# A nanobody against the helix and strand of a RelE toxin

Target, the addiction module toxin RelE from an unclassified Helicobacter (possibly one domain of the protein): MSLNPDLVAKFFEIIELMDRINSANLGMPYTKSLNNGLFEIRLKAKSGIARSVFCYFEKNSIVILHTFVKKSQKTPIKDINICIQRKKDLLNEK

Starting nanobody: QVQLQESGGGLVQPGGSLRLSCSASGSISGWNLMGWYRQALGKQRELVANIDSDGQAKYIDSVKGRFTISRDNAKNMVYLQMNSLKPEDTAVYFCNALRISYTTLIRIVLYWGQGTQVTVSS

Folding the sequences together gives this model.
Amino acid sequence: MSLNPDLVAKFFEIIELMDRINSANLGMPYTKSLNNGLFEIRLKAKSGIARSVFCYFEKNSIVILHTFVKKSQKTPIKDINICIQRKKDLLNEK
Amino acid sequence: QVQLQESGGGLVQPGGSLRLSCSASGSISGWNLMGWYRQALGKQRELVANIDSDGQAKYIDSVKGRFTISRDNAKNMVYLQMNSLKPEDTAVYFCNALRISYTTLIRIVLYWGQGTQVTVSS
């Protein structure tokens, strides 16, 4: 994950909030459900805006599939396809 | 699978002290964040203190100066020393841990203990 430090700090603040409520389903403005079992974490800090996409995995974990800098309001098809492929790879682990 | 087990709760008078312990069933070396939460009757669970892998601790304002969190990676233990206890500290205290795995993808895992009751009353 190649993000500026303040965006990394914001990411961990959101993860701690998920921990506090024992749920990754925080809702807007912190997270947004995408299709296909994908969820987007919204990161905003002084250095910019980024999105981190995750899926649920096993009982008590989430897996961060892809993180990218926001350039438009919608997640680009290229970034969605990366997430879909990485989710498939994760679910097919031996 | 790692399990967390709290101990050390009990009944104590105001101004008293208790030391809570959290035992992990596996190695906690490199775990990113471990902490203590509490839940009073009829209230939402709230953070009390946490400690990162570098040993840096954070506390909510209401316990600063009275509570001390520490971790012993060799013994797989996390402690909460609670001094100058007040009735408003009465709650079930939960040990919690957050682990981040950086192998192929970043995986974030959350662990919770079962809780230990702390009651501060005269």

The site combined a helical face of the target, bearing F11, F12, I15 and D19, with a neighbouring strand running from S61 to L65. In the starting model, the nanobody's third complementarity-determining region (CDR3) lay along that strand, while CDR1 and framework residues met the helix. Numbering is sequential along each chain and follows no antibody scheme.

All structures and changes in binding came from computation, not from experiment. Each mutant was built on the working design, the best up to that point, and compared with it.

## The edge of the helical face

The mutant S101I, in CDR3, scored above the starting nanobody in the prediction. Neither serine nor isoleucine held a lasting contact with the target, so the interface offered no explanation. The β-branched side chain may have influenced the shape of the loop. S101I entered the working design.

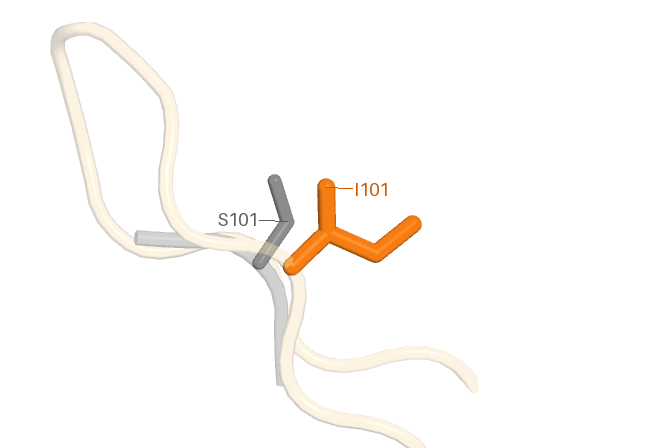
Close-up of S101I, with the old side chain gray and the new one orange; no target residue, otherwise shown in blue, is near enough to be drawn. Throughout, dashed lines are the polar contacts of just the one model drawn; the discussion ignores those that don't recur across predictions.

Combining L33I in CDR1 with L98I in CDR3 left predicted affinity about the same. Binder position 33 lost its contact with target E16, while position 98 went from grazing target I15 to resting against both I15 and D19. The loss and gain may have offset each other, and neither substitution was kept.

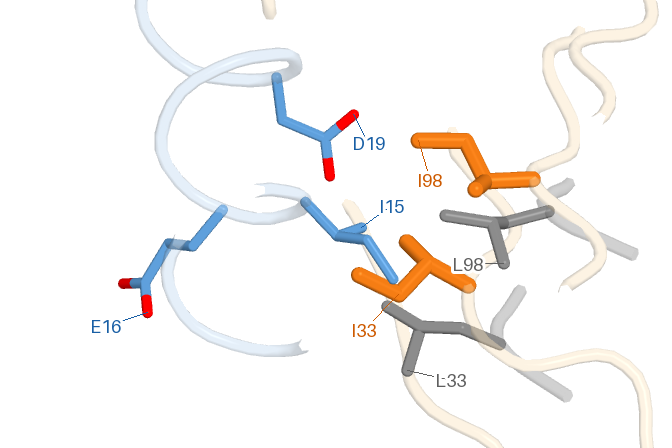
L98I and L33I, with target I15, E16 and D19.

L33I alone came out roughly level in the prediction. This time the isoleucine lay against target E16, as the leucine had, and binder K58 gained a salt bridge to the same glutamate. Position 33 apparently accepted either isomer, and the extra ion pair brought no evident benefit. The working design was unchanged.

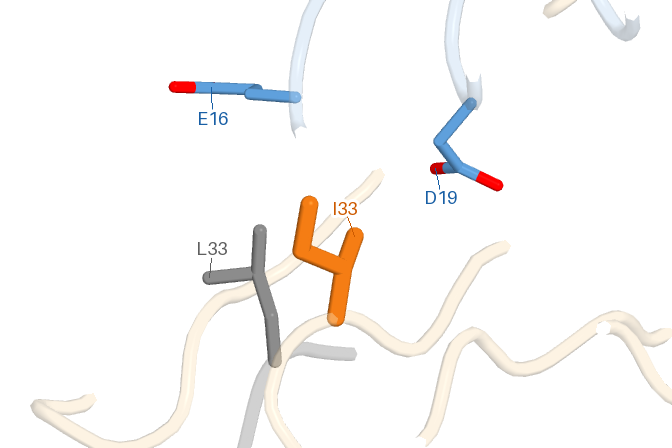
L33I, with target E16 and D19.

## CDR3 along the target strand

With L98R and R107V together, predicted affinity decreased. Binder R98 lay against target I15 and formed a salt bridge with D19, although binder N96 lost its hydrogen bond to that aspartate and V109 left target S61. R107 had stretched across target F57, S61 and V63, making a salt bridge with E58 and a hydrogen bond to S61. The short valine reached only V63. That loss was a plausible cause, though the two effects were not separated. Neither substitution was retained.

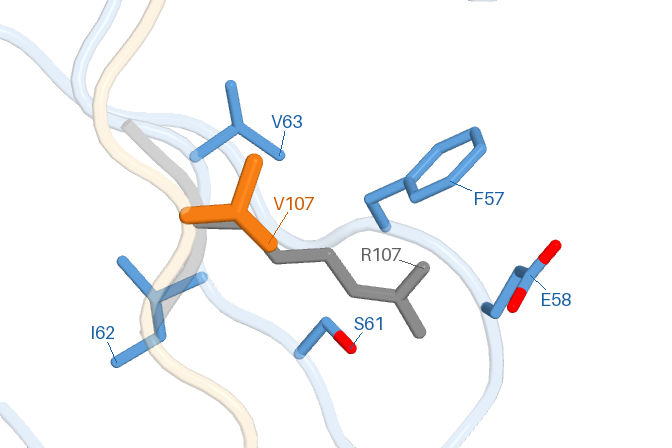
R107V, with target F57, E58, S61, I62 and V63.

The single substitution I108S was far inferior by the score and was discarded. Binder I108 had nestled among target F11, I15, I62 and I64, bridging helix and strand, while its backbone was hydrogen bonded to that of I62. With serine, the complex could not be modelled reliably. A small polar side chain would leave this hydrophobic patch poorly covered, which suggested that the isoleucine served as an anchor.

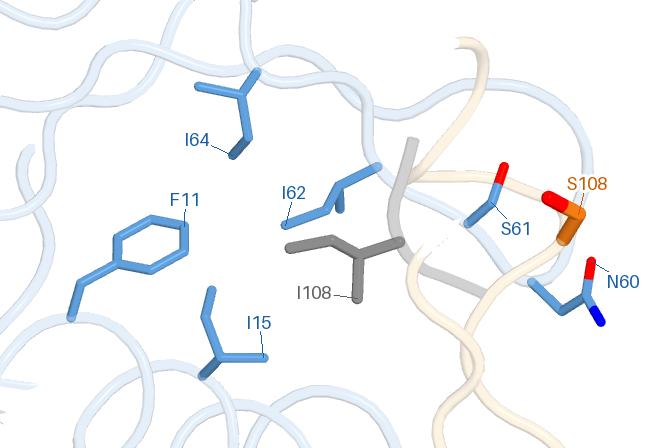
I108S laid onto the earlier design's pose, with target F11, I15, N60, S61, I62 and I64.

The mutant carrying I106F and V109L came out behind in the prediction and was dropped. Binder I106 had rested on target I64 and shared a backbone hydrogen bond with it. Phenylalanine lost that bond and only brushed target M1 and I64, while position 109 moved from target S61 to V63. Binder I100 also left target F12, and L110 lost one hydrogen bond to N60. The larger side chains may have disturbed the pairing of the strands, but neither could be blamed individually.

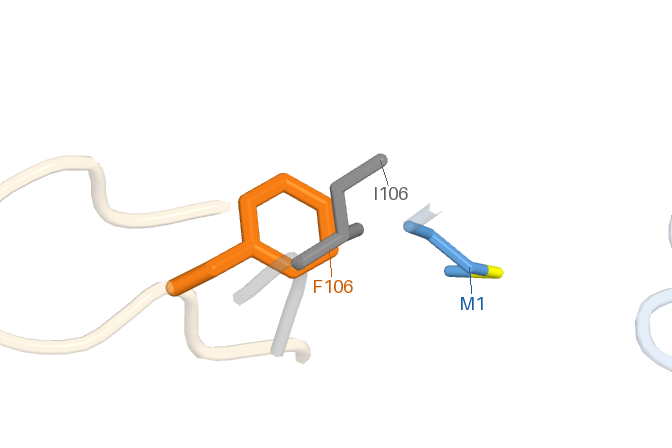
I106F, with the old binder laid onto the new pose and target M1 drawn.

R107G caused a large decrease in predicted affinity and was rejected. No dependable binding geometry emerged. Glycine removed the side chain that had covered target F57, S61 and V63 and paired with E58, and its flexibility would also make an extended backbone more costly to order. Either effect could have contributed.

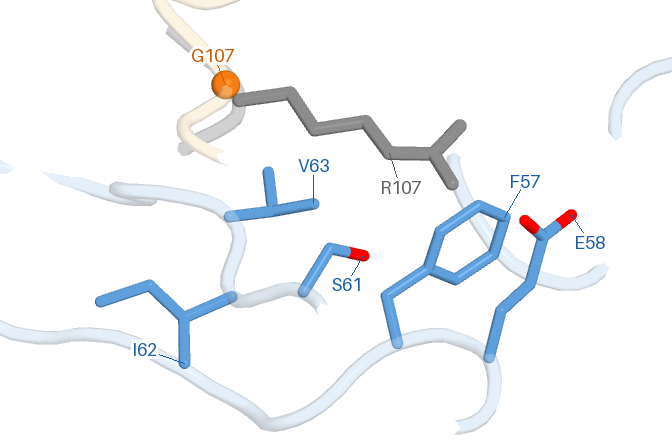
R107G laid onto the earlier design's pose, with target F57, E58, S61, I62 and V63.

The triple mutant R107Y, I108L and V109A scored below the working design, which stayed in place. Binder Y107 covered target F57 and V63 and reached L90, but lacked the arginine's polar links to E58 and S61. L108 preserved the backbone bond and most of the hydrophobic contacts, losing target I15, while A109 only skimmed N60 and S61. New contacts from binder L105 to target L65 and from Y111 to N60 did not compensate. Nonpolar bulk apparently sustained the pose without reproducing the original fit.

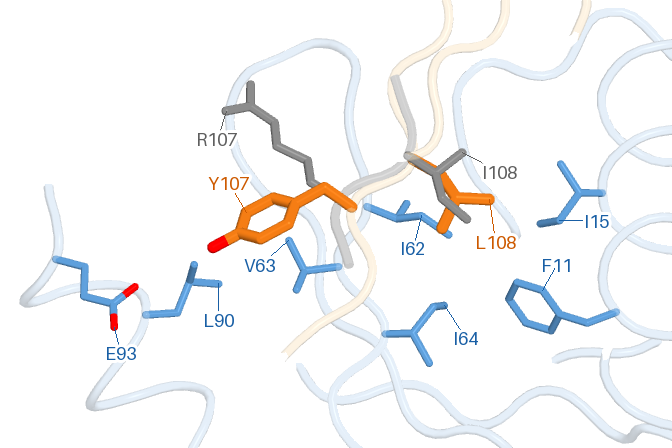
I108L and R107Y, with target F11, I15, I62, V63, I64, L90 and E93.

A mutant with L105P, I108L and V109K fell far behind in the prediction and was set aside. The original residues had touched target V63 and R86, the hydrophobic patch, and S61, respectively, whereas the mutant could not be placed with confidence. Since L108 had allowed a defined pose in the previous mutant, suspicion fell more on the other two substitutions. Proline in particular lacks an amide hydrogen and restricts the backbone, which often disrupts strand pairing.

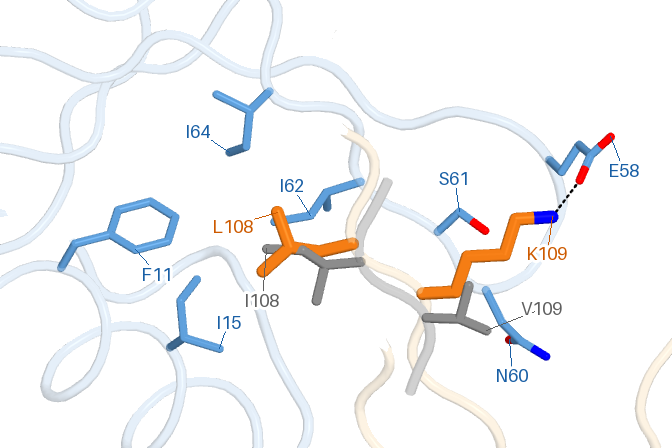
I108L and V109K, with target F11, I15, E58, N60, S61, I62 and I64.

## The CDR3 flanks near target F12, D19 and N60

I100R was inferior by the score and was not adopted. Arginine lay against target F12 just as isoleucine had, and binder L105 gained a contact with target L65, so the contacts did not account for the decline. One possibility was that a flexible, charged side chain paid more to settle on this aromatic surface.

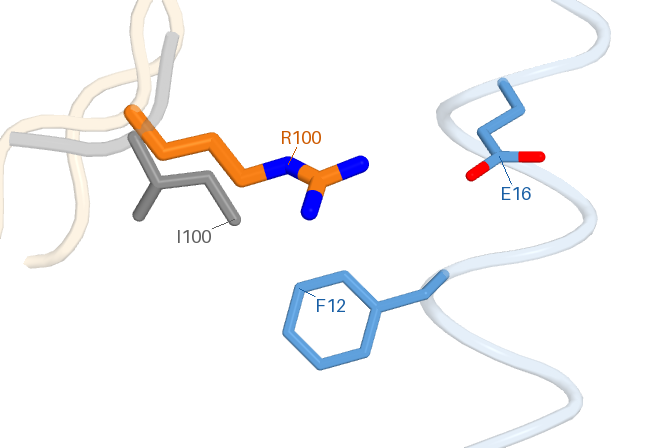
I100R, with target F12 and E16.

Predicted affinity increased with S53N, V109D and L110N together. Binder position 53, in CDR2, stayed clear of the target. D109 replaced the valine's nonpolar contact with a hydrogen bond to target S61, a natural pairing of carboxylate and hydroxyl. N110 kept the backbone pairing with target N60, but gave up a second bond to it and the leucine's contact with D19.

The pose also shifted. Binder Y111 met target N60, while the links from binder N96 to target D19, I100 to F12 and R107 to S61 disappeared. Polar side chains may have suited this polar end of the strand, although no single substitution could be credited. All three were carried forward.

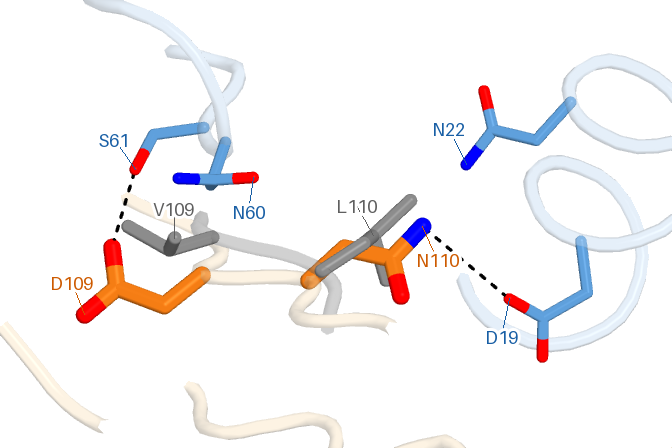
L110N and V109D, with target D19, N22, N60 and S61.

The pair N96D and D109W scored far below the new working design and was not kept. Binder N96 had by then no persistent target contact, while D109 held its hydrogen bond to target S61. The mutant yielded no credible pose. Tryptophan may have been too bulky beside S61, or the new carboxylate at 96 may have been repelled by target D19.

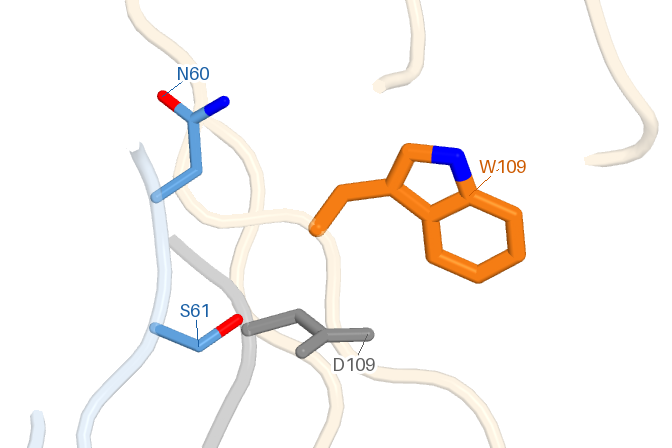
D109W laid onto the earlier design's pose, with target N60 and S61.

Together, L105F, R107K and N110K decreased predicted affinity sharply. Binder F105 retained target V63, L65 and R86 and added L90. K107 covered the same residues as arginine and made a salt bridge to target E58, which the working design's model then lacked. K110 formed another with target D19. The pose shifted, adding contacts to target F11, F12 and E16 while binder Y111 left N60. These mostly favourable-looking changes did not explain the result, and showed that a richer set of contacts need not score higher. The mutant was abandoned.

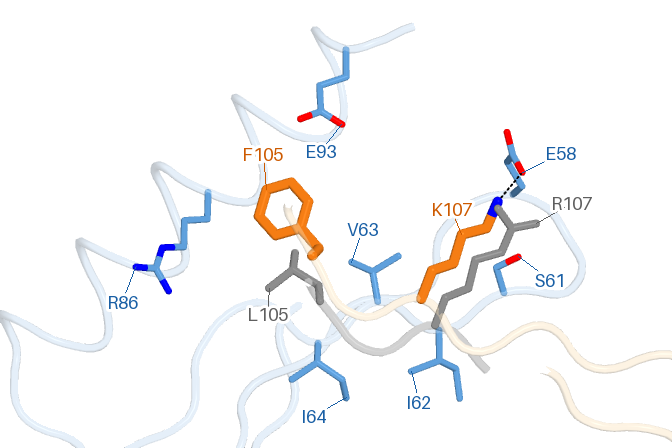
L105F and R107K, with target E58, S61, I62, V63, I64, R86 and E93.

N110E alone was far inferior by the score. The glutamate maintained the backbone pairing with target N60 but brought its negative charge close to target D19. Again the pose shifted, with gains at target F12 and E16 and loss of binder Y111's contact. Repulsion was a likely contributor, yet the oppositely charged lysine had also appeared in a poor mutant, so a long, charged side chain of either sign may have fitted badly. Asparagine was retained.

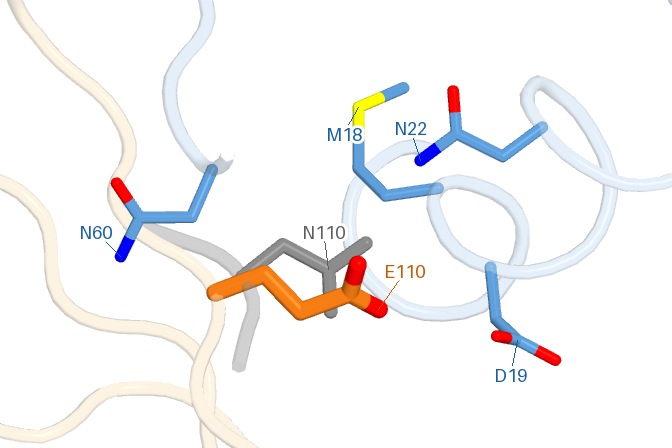
N110E, with target M18, D19, N22 and N60.

## The CDRs facing the helix

The mutant with W31M in CDR1 and K58R in CDR2 came out ahead in the prediction. Binder position 31 stayed away from the target before and after, and R58 made only glancing contact with target F12, where lysine had made none. The clearer gains lay elsewhere: binder R45 formed a hydrogen bond to the backbone of target N22, D52 met F11, and Y102 met I14. The benefit was perhaps indirect, through a better seating against the helix. Both substitutions joined the working design.

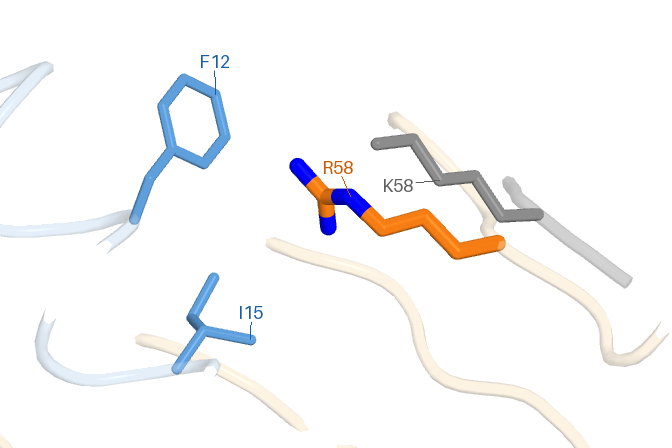
K58R, with target F12 and I15.

L98M, in CDR3, scored about even with the working design. Leucine by then rested on target M18, and methionine, similarly sized and nonpolar, did the same. Added contacts from binder N32, Y37 and Q44 to target F11, N22 and S23, respectively, made no appreciable difference. Leucine stayed.

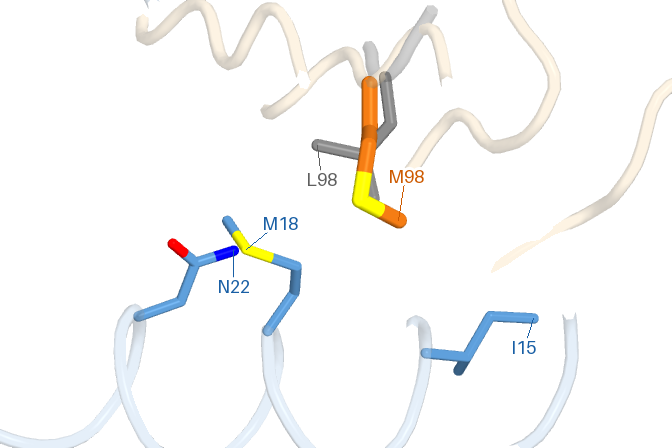
L98M, with target I15, M18 and N22.

## The assembled interface

The best design overall carried W31M, S53N, K58R, S101I, V109D and L110N. It scored far above the starting nanobody, although its predicted interface was only moderately confident.

Its sequence: QVQLQESGGGLVQPGGSLRLSCSASGSISGMNLMGWYRQALGKQRELVANIDNDGQARYIDSVKGRFTISRDNAKNMVYLQMNSLKPEDTAVYFCNALRIIYTTLIRIDNYWGQGTQVTVSS

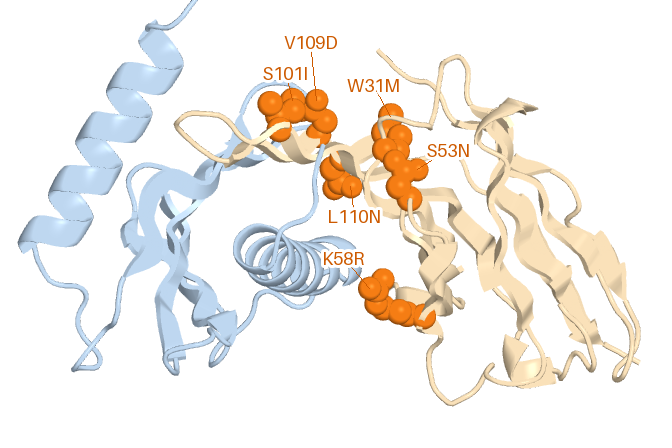
The whole final complex, with the target pale blue, the binder pale orange and side chains that differ from the start as orange spheres.

## What the target asks of a binder

The predictions favored an extended CDR3 whose backbone at 106, 108 and 110 paired with target I64, I62 and N60. Position 108 needed a substantial hydrophobic side chain, with isoleucine finally lodged among target I14, M18, I62 and I64. Position 107 did best with arginine, lying across target F57 and V63 and reaching E58 and S61. Aliphatic residues at binder 98, 100, 105 and 106 covered the surrounding surface.

At the polar end, the favored combination was aspartate at 109, bonded to target S61, and a compact, neutral asparagine at 110, bonded to target N22. Binder Y37, Q44, R45 and N96 added hydrogen bonds around target D19, N22 and A24.

The predictions argued most directly against serine at 108, glycine at 107, glutamate at 110 and arginine at 100. Proline at 105 and aromatic bulk at 106 or 109 were also suspect, though tested only in combinations. Extra salt bridges did not reliably help, whereas some favored mutants carried substitutions with little or no target contact.